Side-chain swaps in a nanobody against a Caulobacter MmcQ/YjbR family protein

Target, a DNA-binding protein of this family or possibly one domain of it: MTEAELRALALSLPETLEVPHFPTASFRVRGKIYLTIGEGRDDTPAVLRLPAHIQEAVLQSDADTAESVGGYWGRMGWTRFFIERMENEKLADLVRLAWRQVAPKKLISGGAG

Starting nanobody: QVQLVETGGGLVQAGGSLRLSCAASGRTFRLDLMAWFRQAPGTEREFVALISIGGNTKYADSVKGRFVISRDNDKNMAYLQMNSLKSEDTAIYYCGAVAYWAGDDYDLQGRWDYWGQGTQVTVSS

Backbone model:
């Protein structure tokens, strides 16, 4: 998946806004970040907030394309992805999971799964 | 894993200058925040200065105008230039770092992931 495709996917999710999060772009629902793109590195990695059990599984199955950000935020499920190395459908599912971590309850319980 | 090593401490006369360095080693990605803290005997560790990966800085009031924090992102280095040193600046100086920061404000309370072992700065009158 390209950066442009990832950005488009995130902005398609309910109430997602793109906000600068120096030096990155952040994607938020009601102020809460679930995705950042561009961390001042040449490879332009993305970071997602994942549930702990999903992060654990991804780090085992996709070690070439995913890594924990480390430290406190890494222990809280924040995971770095080299988005061009991962299958589009798999990354899209992970983006939706990250969005669900911050989405208001009514957007989740009242809508599609 | 990230390891932080401070260098540049020593004995200096009041009014003098000293430059501390903090080298970070470990993972290949850059650190979002790097900072200096200090601790004098019988006191709590106190904030001195921080610098973000983008170059934004914050200083404790007690050092503002005398100390300058900087960093070299390519080398994962942070520096503290300490000028006009006073006896109350005598302390062990610690480098701290945060690998990834998803917050909106720089939280100075309890969220520093990595610490160095410290370097002694002694200011004699």
């Amino acid at each position: 998946m390209t950066e442009a495709e990832l950005r488009a996917l995130a902005l398609s999710l309910p109430e997602t806004l793109e906000v600068p999060h120096f030096p990155t772009a952040s994607f938020r629902v009601r102020g809460k970040i679930y995705l950042t793109i561009g961390e001042g590195r040449d490879d332009t990695p993305a970071v997602l907030r994942l549930p702990a059990h999903i992060q654990e599984a991804v780090l085992q199955s996709d070690a070439d394309t995913a890594e924990s950000v480390g430290g406190y935020w890494g222990r809280m499920g924040w995971t770095r992805f080299f988005i061009e190395r991962m299958e589009n459908e798999k990354l899209a599912d992970l983006v939706r999971l990250a969005w669900r971590q911050v989405a208001p309850k009514k957007l989740i319980s009242g809508g599609a799964g | 894993q990230v390891q932080l090593v401070e260098t540049g401490g020593g004995l200096v006369q009041a009014g003098g200058s000293l430059r501390l360095s903090c080298a970070a080693s470990g993972r290949t990605f850059r650190l979002d925040l790097m900072a200096w803290f200090r601790q004098a005997p019988g006191t709590e560790r106190e904030f001195v200065a921080l610098i973000s990966i983008g170059g934004n800085t914050k200083y404790a009031d007690s050092v503002k105008g005398r100390f300058v924090i900087s960093r070299d992102n390519d080398k994962n280095m942070a520096y503290l230039q300490m000028n006009s040193l006073k006896s109350e600046d005598t302390a062990i100086y610690y480098c701290g770092a945060v690998a990834y920061w998803a917050g909106d404000d720089y939280d100075l309370q309890g969220r520093w992931d990595y610490w160095g072992q410290g370097t002694q700065v002694t200011v004699s009158s």

The site spanned the target's helical Tyr72 and Trp73, strand residues including His21, Arg28, Thr36, Val47, Trp78 and Arg80, and loop residues including Phe22, Pro23, Arg41 and Val69 to Gly71. Structures and binding effects here all came from prediction, so they are plausible estimates rather than measurements. Numbering is sequential along each chain, not an antibody scheme. Swapped residues always belong to the nanobody, and the partners they touch to the target. Each design was built on the baseline, the best so far.

Design 1 swapped Asn56 to Glu in CDR2, where Asn grazed the target's Phe22. It scored level with the baseline and was not kept. Glu made no lasting contact, but there was apparently little to lose.

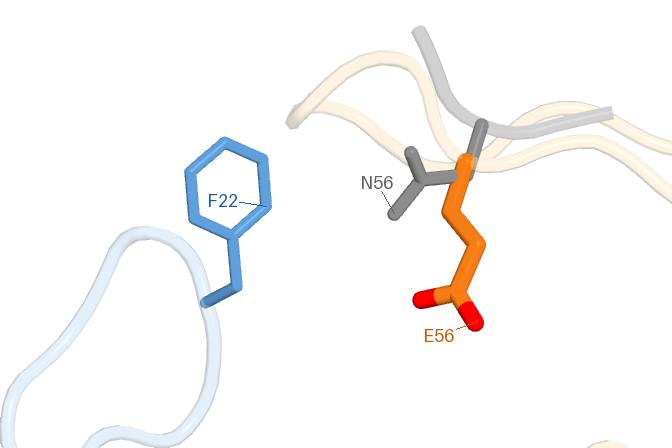
Asn56 to Glu near Phe22, with the old side chain gray, the new one orange and target residues blue, as in all close-ups. The close-ups each come from a single predicted structure, whose polar contacts are dashed; the text counts only contacts that most of the models share.

Design 2 combined Tyr100 to Ser and Gly103 to Asp in CDR3. Tyr100 hydrogen-bonded to Thr36 and, through the backbone, to Trp73, and nestled against Val47, Val69, Trp73 and Trp78. Gly103 brushed His21 and Trp73. The pair underperformed badly in silico. No reliable pose emerged, plausibly because Ser cannot fill the ring's hydrophobic niche.

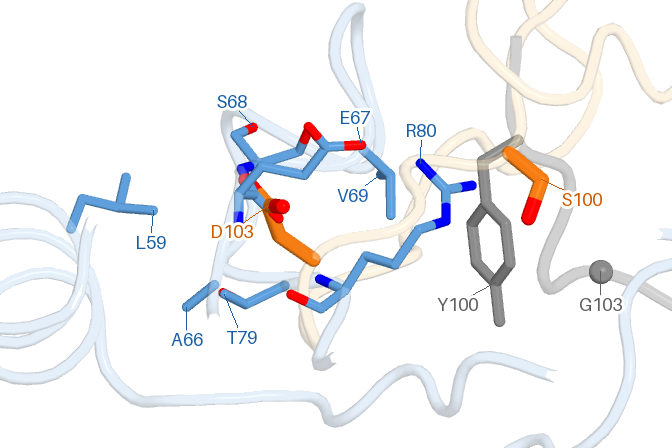
Tyr100 to Ser and Gly103 to Asp, overlaid on the earlier pose, with target residues including Val69 and Arg80.

Design 3 paired Gly103 to Asp with Arg27 to Ile in CDR1, where Arg formed a salt bridge with Glu67. It came out ahead in the prediction and became the baseline. Ile27 had no steady partner, Asp103 rested against Trp73, and the nanobody's Phe29 picked up Pro45. Neither swap can take sole credit, but the bridge looked dispensable, and suspicion for design 2 fell on Ser100.

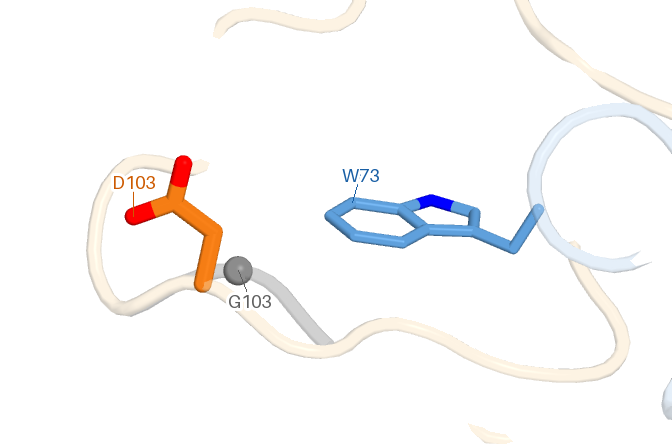
Gly103 to Asp beside the target's Trp73.

Design 4 made Phe29 to Ser, Arg30 to Lys, Ser52 to Asn and Val98 to Asn. Phe29 had lain against Pro45 and Arg80, and Arg30 against Pro23, while Ser52 had no regular partner and Val98 skimmed Trp73. The modelled interface improved, and all four were carried forward. In a shifted pose, Ser29 lost contact, Lys30 grazed Arg41, Asn98 still skimmed Trp73, and Asn52 met Phe22 and Pro23. The nanobody's Arg111 gained a hydrogen bond to Tyr72 and contact with Trp73. The new seating may have mattered more than any one swap.

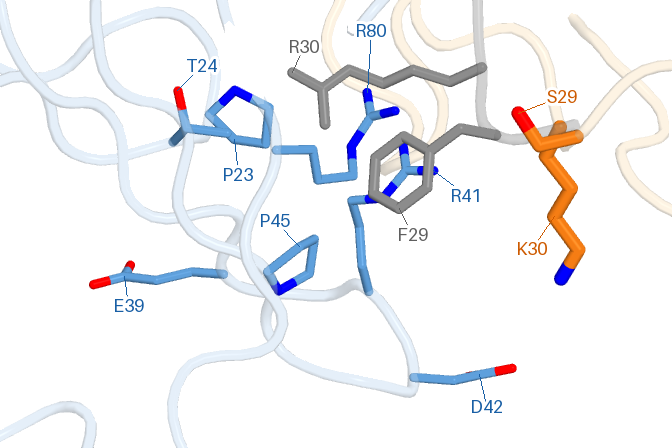
Phe29 to Ser and Arg30 to Lys, with the target's Pro23, Arg41, Pro45 and Arg80.

Design 5 revisited Asn56 to Glu, with Asn now resting on Phe22. The prediction was essentially unchanged, so Asn stayed. Glu kept the contact, suggesting that it did not depend on the amide.

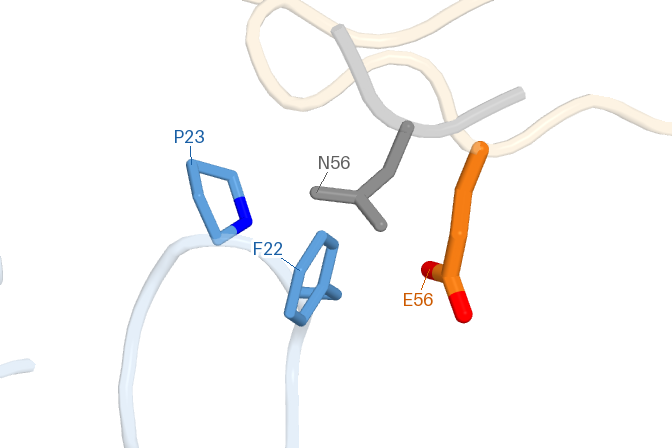
Asn56 to Glu with the target's Phe22 and Pro23.

Design 6 joined Thr57 to Val and Asp104 to Gly. Thr57 lightly touched Phe22, and Asp104 formed a salt bridge with Arg28. This was expected to be a much weaker binder. Neither replacement held a contact. The lost bridge was the likelier cause, and Gly may also have loosened CDR3.

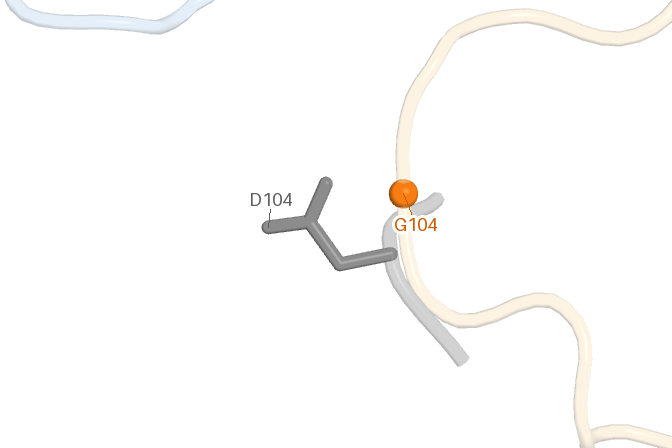
Asp104 to Gly, with the old binder overlaid on the new pose and no target residue near enough to draw.

Design 7 changed CDR3 with Tyr100 to Arg, Asp104 to Ser, Arg111 to Lys and Asp113 to Gly. Tyr100 sat in its niche, Asp104 paired with Arg28, Arg111 engaged Tyr72 and Trp73, and Asp113 touched Gly71 and hydrogen-bonded to the Tyr72 backbone. It scored far below the baseline. The complex could not be placed dependably, and so many simultaneous changes left no single culprit.

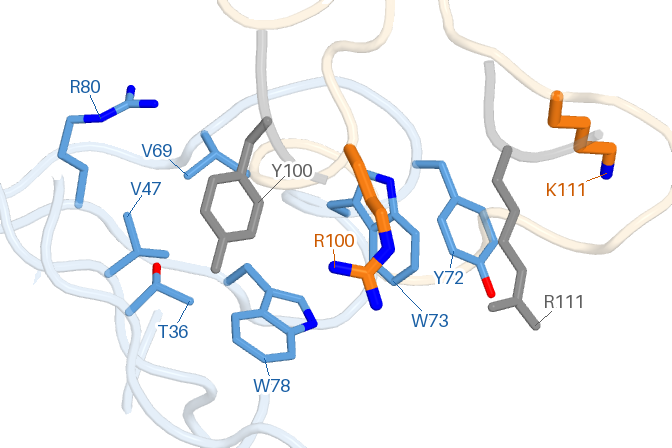
Tyr100 to Arg and Arg111 to Lys, overlaid on the earlier pose, with the target's Val47, Tyr72, Trp73 and Trp78.

Design 8 carried Asp32 to Ser, Asn56 to Tyr, Thr57 to Ser and Asp103 to Glu. Asp32 grazed Arg41, Asn56 and more faintly Thr57 touched Phe22, and Asp103 leaned on Trp73. It roughly tied in silico and was set aside. Both serines lacked steady partners, Tyr56 kept Phe22, and Glu103 kept Trp73 while adding a backbone hydrogen bond to His21. These positions seemed permissive, though gains and losses could have cancelled.

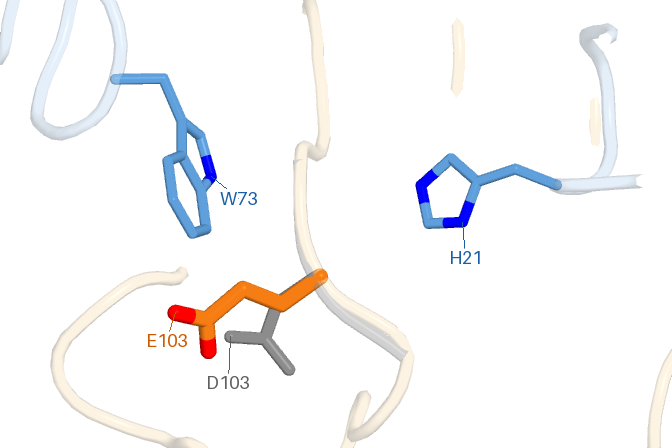
Asp103 to Glu with the target's His21 and Trp73.

Design 9 coupled Asp32 to Lys, at the edge of Arg41, with Arg111 to Gln, where Arg bonded to Tyr72 and lay against it and Trp73. It came out far behind in the prediction. The pose was uncertain. Gln lacks arginine's reach and its positive charge, which suits aromatic rings, but Lys32 could equally have been responsible.

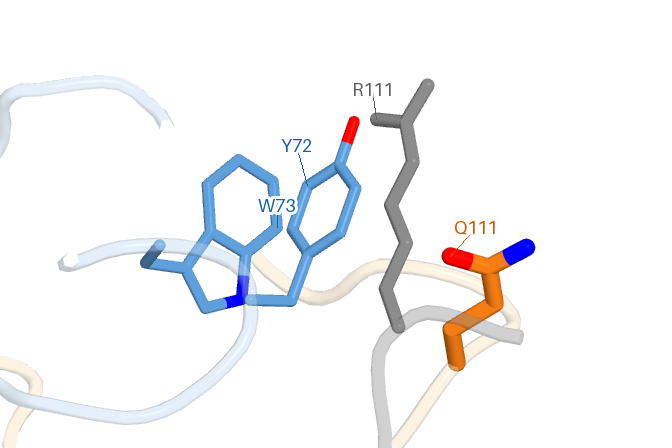
Arg111 to Gln, overlaid on the earlier pose, with the target's Tyr72 and Trp73.

Design 10 made Leu50 to Gly and Tyr100 to His, changing a Phe22 contact and the ring bonded to Thr36. The modelled interface deteriorated sharply. Gly50 touched nothing consistently, while His100 kept Val47, Val69 and Trp73 but lost Thr36 and Trp78. The smaller ring probably fell short, although stripping Leu50 may have contributed.

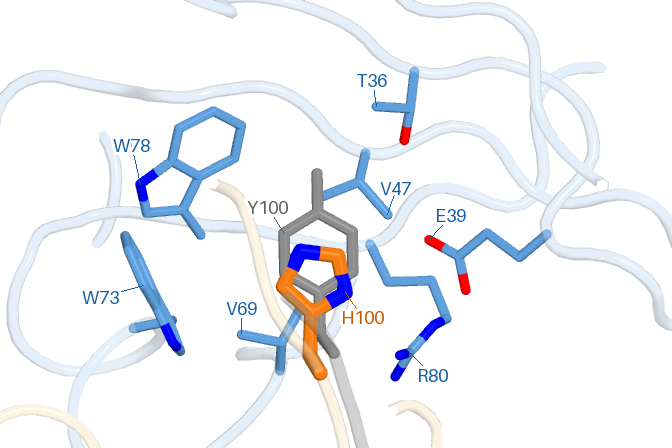
Tyr100 to His among target residues including Thr36, Val47, Val69, Trp73 and Trp78.

Design 11 took Asp32 to Lys alone, replacing the faint contact with Arg41. It was predicted to bind far more weakly. Again there was no trustworthy pose. Since Ser had been tolerated here, the problem was probably a long cation near the target's Arg41 and Arg80, more than the missing acid. Design 9 therefore said little about Gln111.

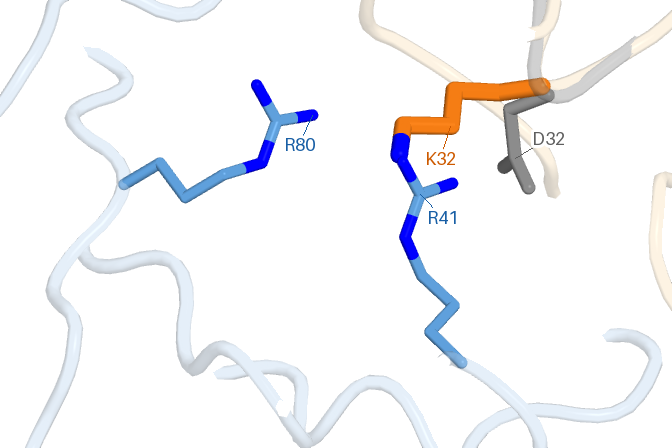
Asp32 to Lys, overlaid on the earlier pose, with the target's Arg41 and Arg80.

Design 12 swapped Ile53 to Tyr in CDR2, where Ile by then had no steady partner. It outperformed the baseline in silico and replaced it. Tyr53 reached Arg41, probably helping because an aromatic face can lie favorably against an arginine.

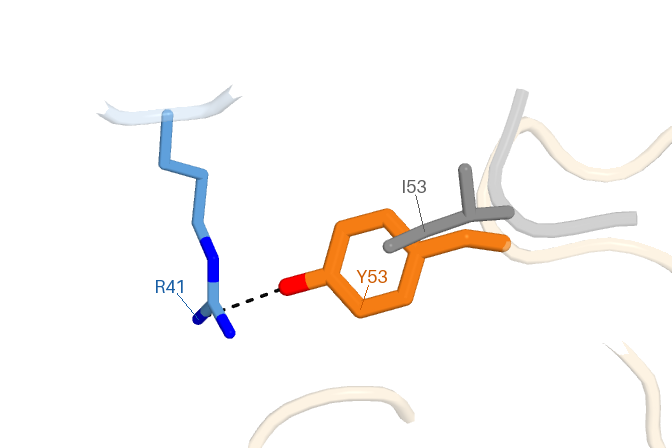
Ile53 to Tyr beside the target's Arg41.

Design 13 combined Leu50 to Ile, Lys58 to Arg, Ala99 to Ile and Asp113 to Ala. Leu50 and Lys58 touched Phe22, Ala99 brushed Val69 and Arg80, and Asp113 held Gly71 and the Tyr72 backbone. The design scored far lower. Ile50 and Arg58 kept Phe22 and Ile99 met Val69, but Ala113 lost its partners. The hydrogen bonds from the nanobody's Asn52 to Phe22 and Arg111 to Tyr72 also vanished. New packing, including Asn52 on Pro23 and Tyr106 on Phe22, apparently could not replace those polar links.

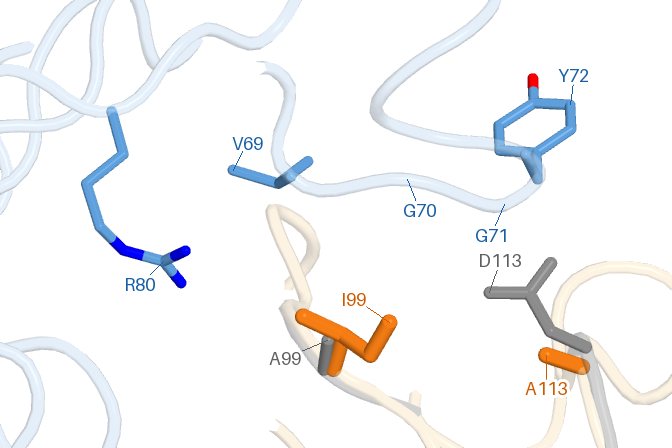
Ala99 to Ile and Asp113 to Ala, with the target's Val69 to Tyr72 and Arg80.

Design 14 swapped Asn52 to Trp, where Asn touched Phe22 and hydrogen-bonded to its backbone. It underperformed in silico. Trp kept both interactions and added Pro23, but the nanobody's Leu33 lost Phe22, so the bulky ring may have disturbed the surrounding fit.

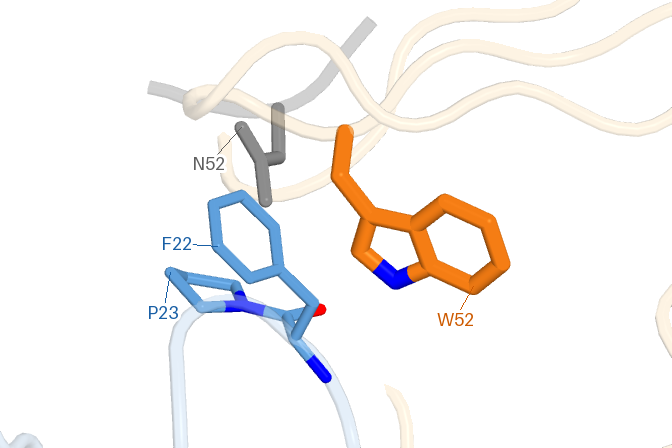
Asn52 to Trp with the target's Phe22 and Pro23.

Design 15 made Asp104 to Lys, Gly110 to Asp, Arg111 to Trp and Asp113 to Met. Asp104 had paired with Arg28, while the others lined Gly71 to Trp73, Gly110 only grazing Tyr72. It fell far behind in the prediction. No convincing arrangement was found. Lys facing Arg28 would turn attraction into repulsion, though any of the swaps might have hurt.

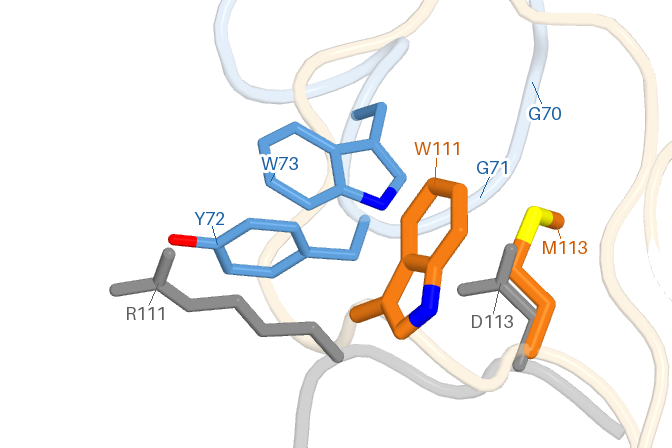
Arg111 to Trp and Asp113 to Met, overlaid on the earlier pose, with the target's Gly70 to Trp73.

Design 16 tested Thr57 to Ser alone, at the fringe of Phe22. It scored about even, and Thr was retained. Ser kept the same light touch, so the methyl group seemed unimportant.

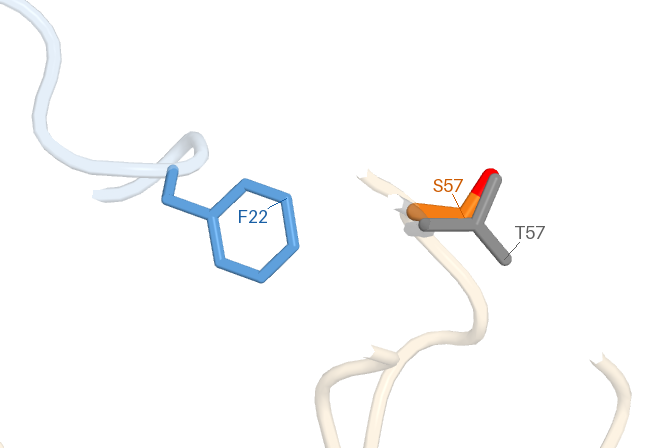
Thr57 to Ser near the target's Phe22.

Design 17 brought together Tyr53 to Arg, Lys58 to Leu, Tyr100 to Arg and Asp103 to Val. The old residues contacted Arg41, Phe22, the hydrophobic niche and Trp73, respectively. A much weaker binder was predicted. The pose could not be trusted. Arg53 may have repelled Arg41, and Arg100 would have brought charge into a largely nonpolar spot.

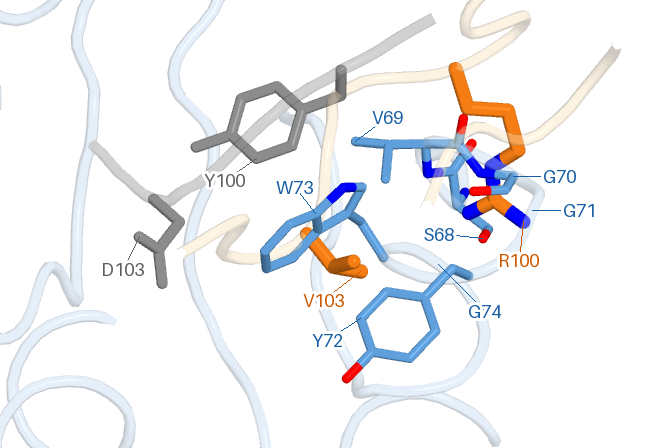
Tyr100 to Arg and Asp103 to Val, overlaid on the earlier pose, with the target's Ser68 to Gly74.

Design 18 swapped only Tyr100 to Asp, replacing the ring between Val47, Val69, Trp73 and Trp78. The modelled interface deteriorated greatly. The pose shifted, with Asp100 touching Val69 and Gly70, hydrogen-bonding to the Gly70 backbone and forming a salt bridge with Arg80. The nanobody's Trp101 took over Thr36 and Val47, while its Leu33, Leu50 and Asn52 lost their packing against Phe22. Tyr100 thus appeared to position the whole binder.

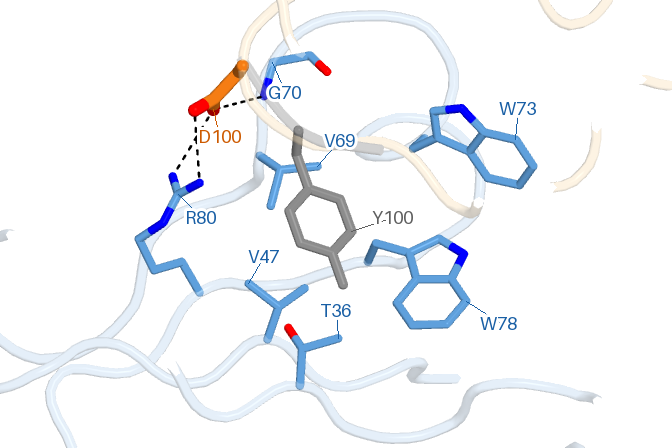
Tyr100 to Asp with target residues including Thr36, Val47, Gly70 and Arg80.

Design 19 paired Thr57 to Glu, on the margin of Phe22, with Tyr100 to Arg, in the niche by Thr36. It scored far below the baseline. No credible pose resulted, probably because Arg, like the other replacements, could not supply tyrosine's ring and hydroxyl.

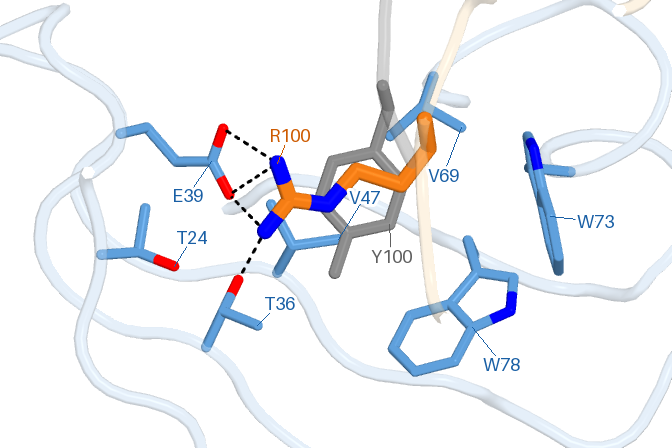
Tyr100 to Arg with target residues including Thr36, Val47, Val69, Trp73 and Trp78.

The best overall was design 12, with a confidently modelled interface and far stronger predicted binding than the start. It carried Arg27 to Ile, Phe29 to Ser, Arg30 to Lys, Ser52 to Asn, Ile53 to Tyr, Val98 to Asn and Gly103 to Asp.

Its sequence: QVQLVETGGGLVQAGGSLRLSCAASGITSKLDLMAWFRQAPGTEREFVALINYGGNTKYADSVKGRFVISRDNDKNMAYLQMNSLKSEDTAIYYCGANAYWADDDYDLQGRWDYWGQGTQVTVSS

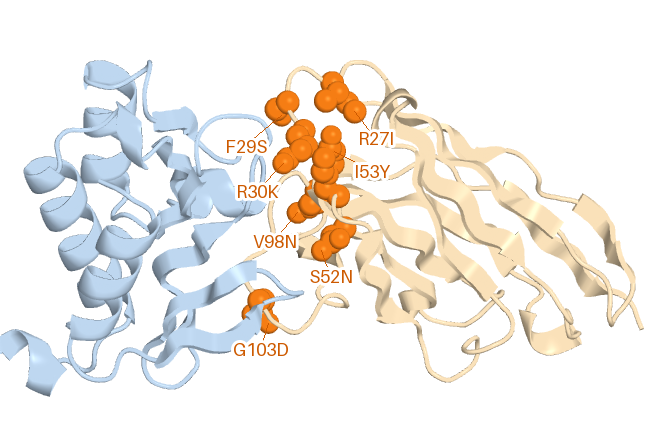
The final complex, target pale blue and nanobody pale orange, with side chains that differ from the start as orange spheres.

Against this target, the predictions favored Tyr at nanobody position 100, filling the hydrophobic niche and bonding to Thr36, with Trp101, Ala102 and Asp103 gathered around the target's Trp73. They also favored keeping Asp104 opposite Arg28, and Arg111 and Asp113 along Gly71 to Trp73, although those were never swapped alone. The target's Phe22 was best served by the nanobody's Leu33, Leu50, Lys58 and a compact, hydrogen-bonding Asn52, and Arg41 by an aromatic Tyr53. Positions 56 and 57 allowed some variation. The predictions disfavored small or charged residues at 100, Trp at 52, and Lys at 32 near the target's arginines, though the nanobody's Lys30 was tolerated close to Arg41.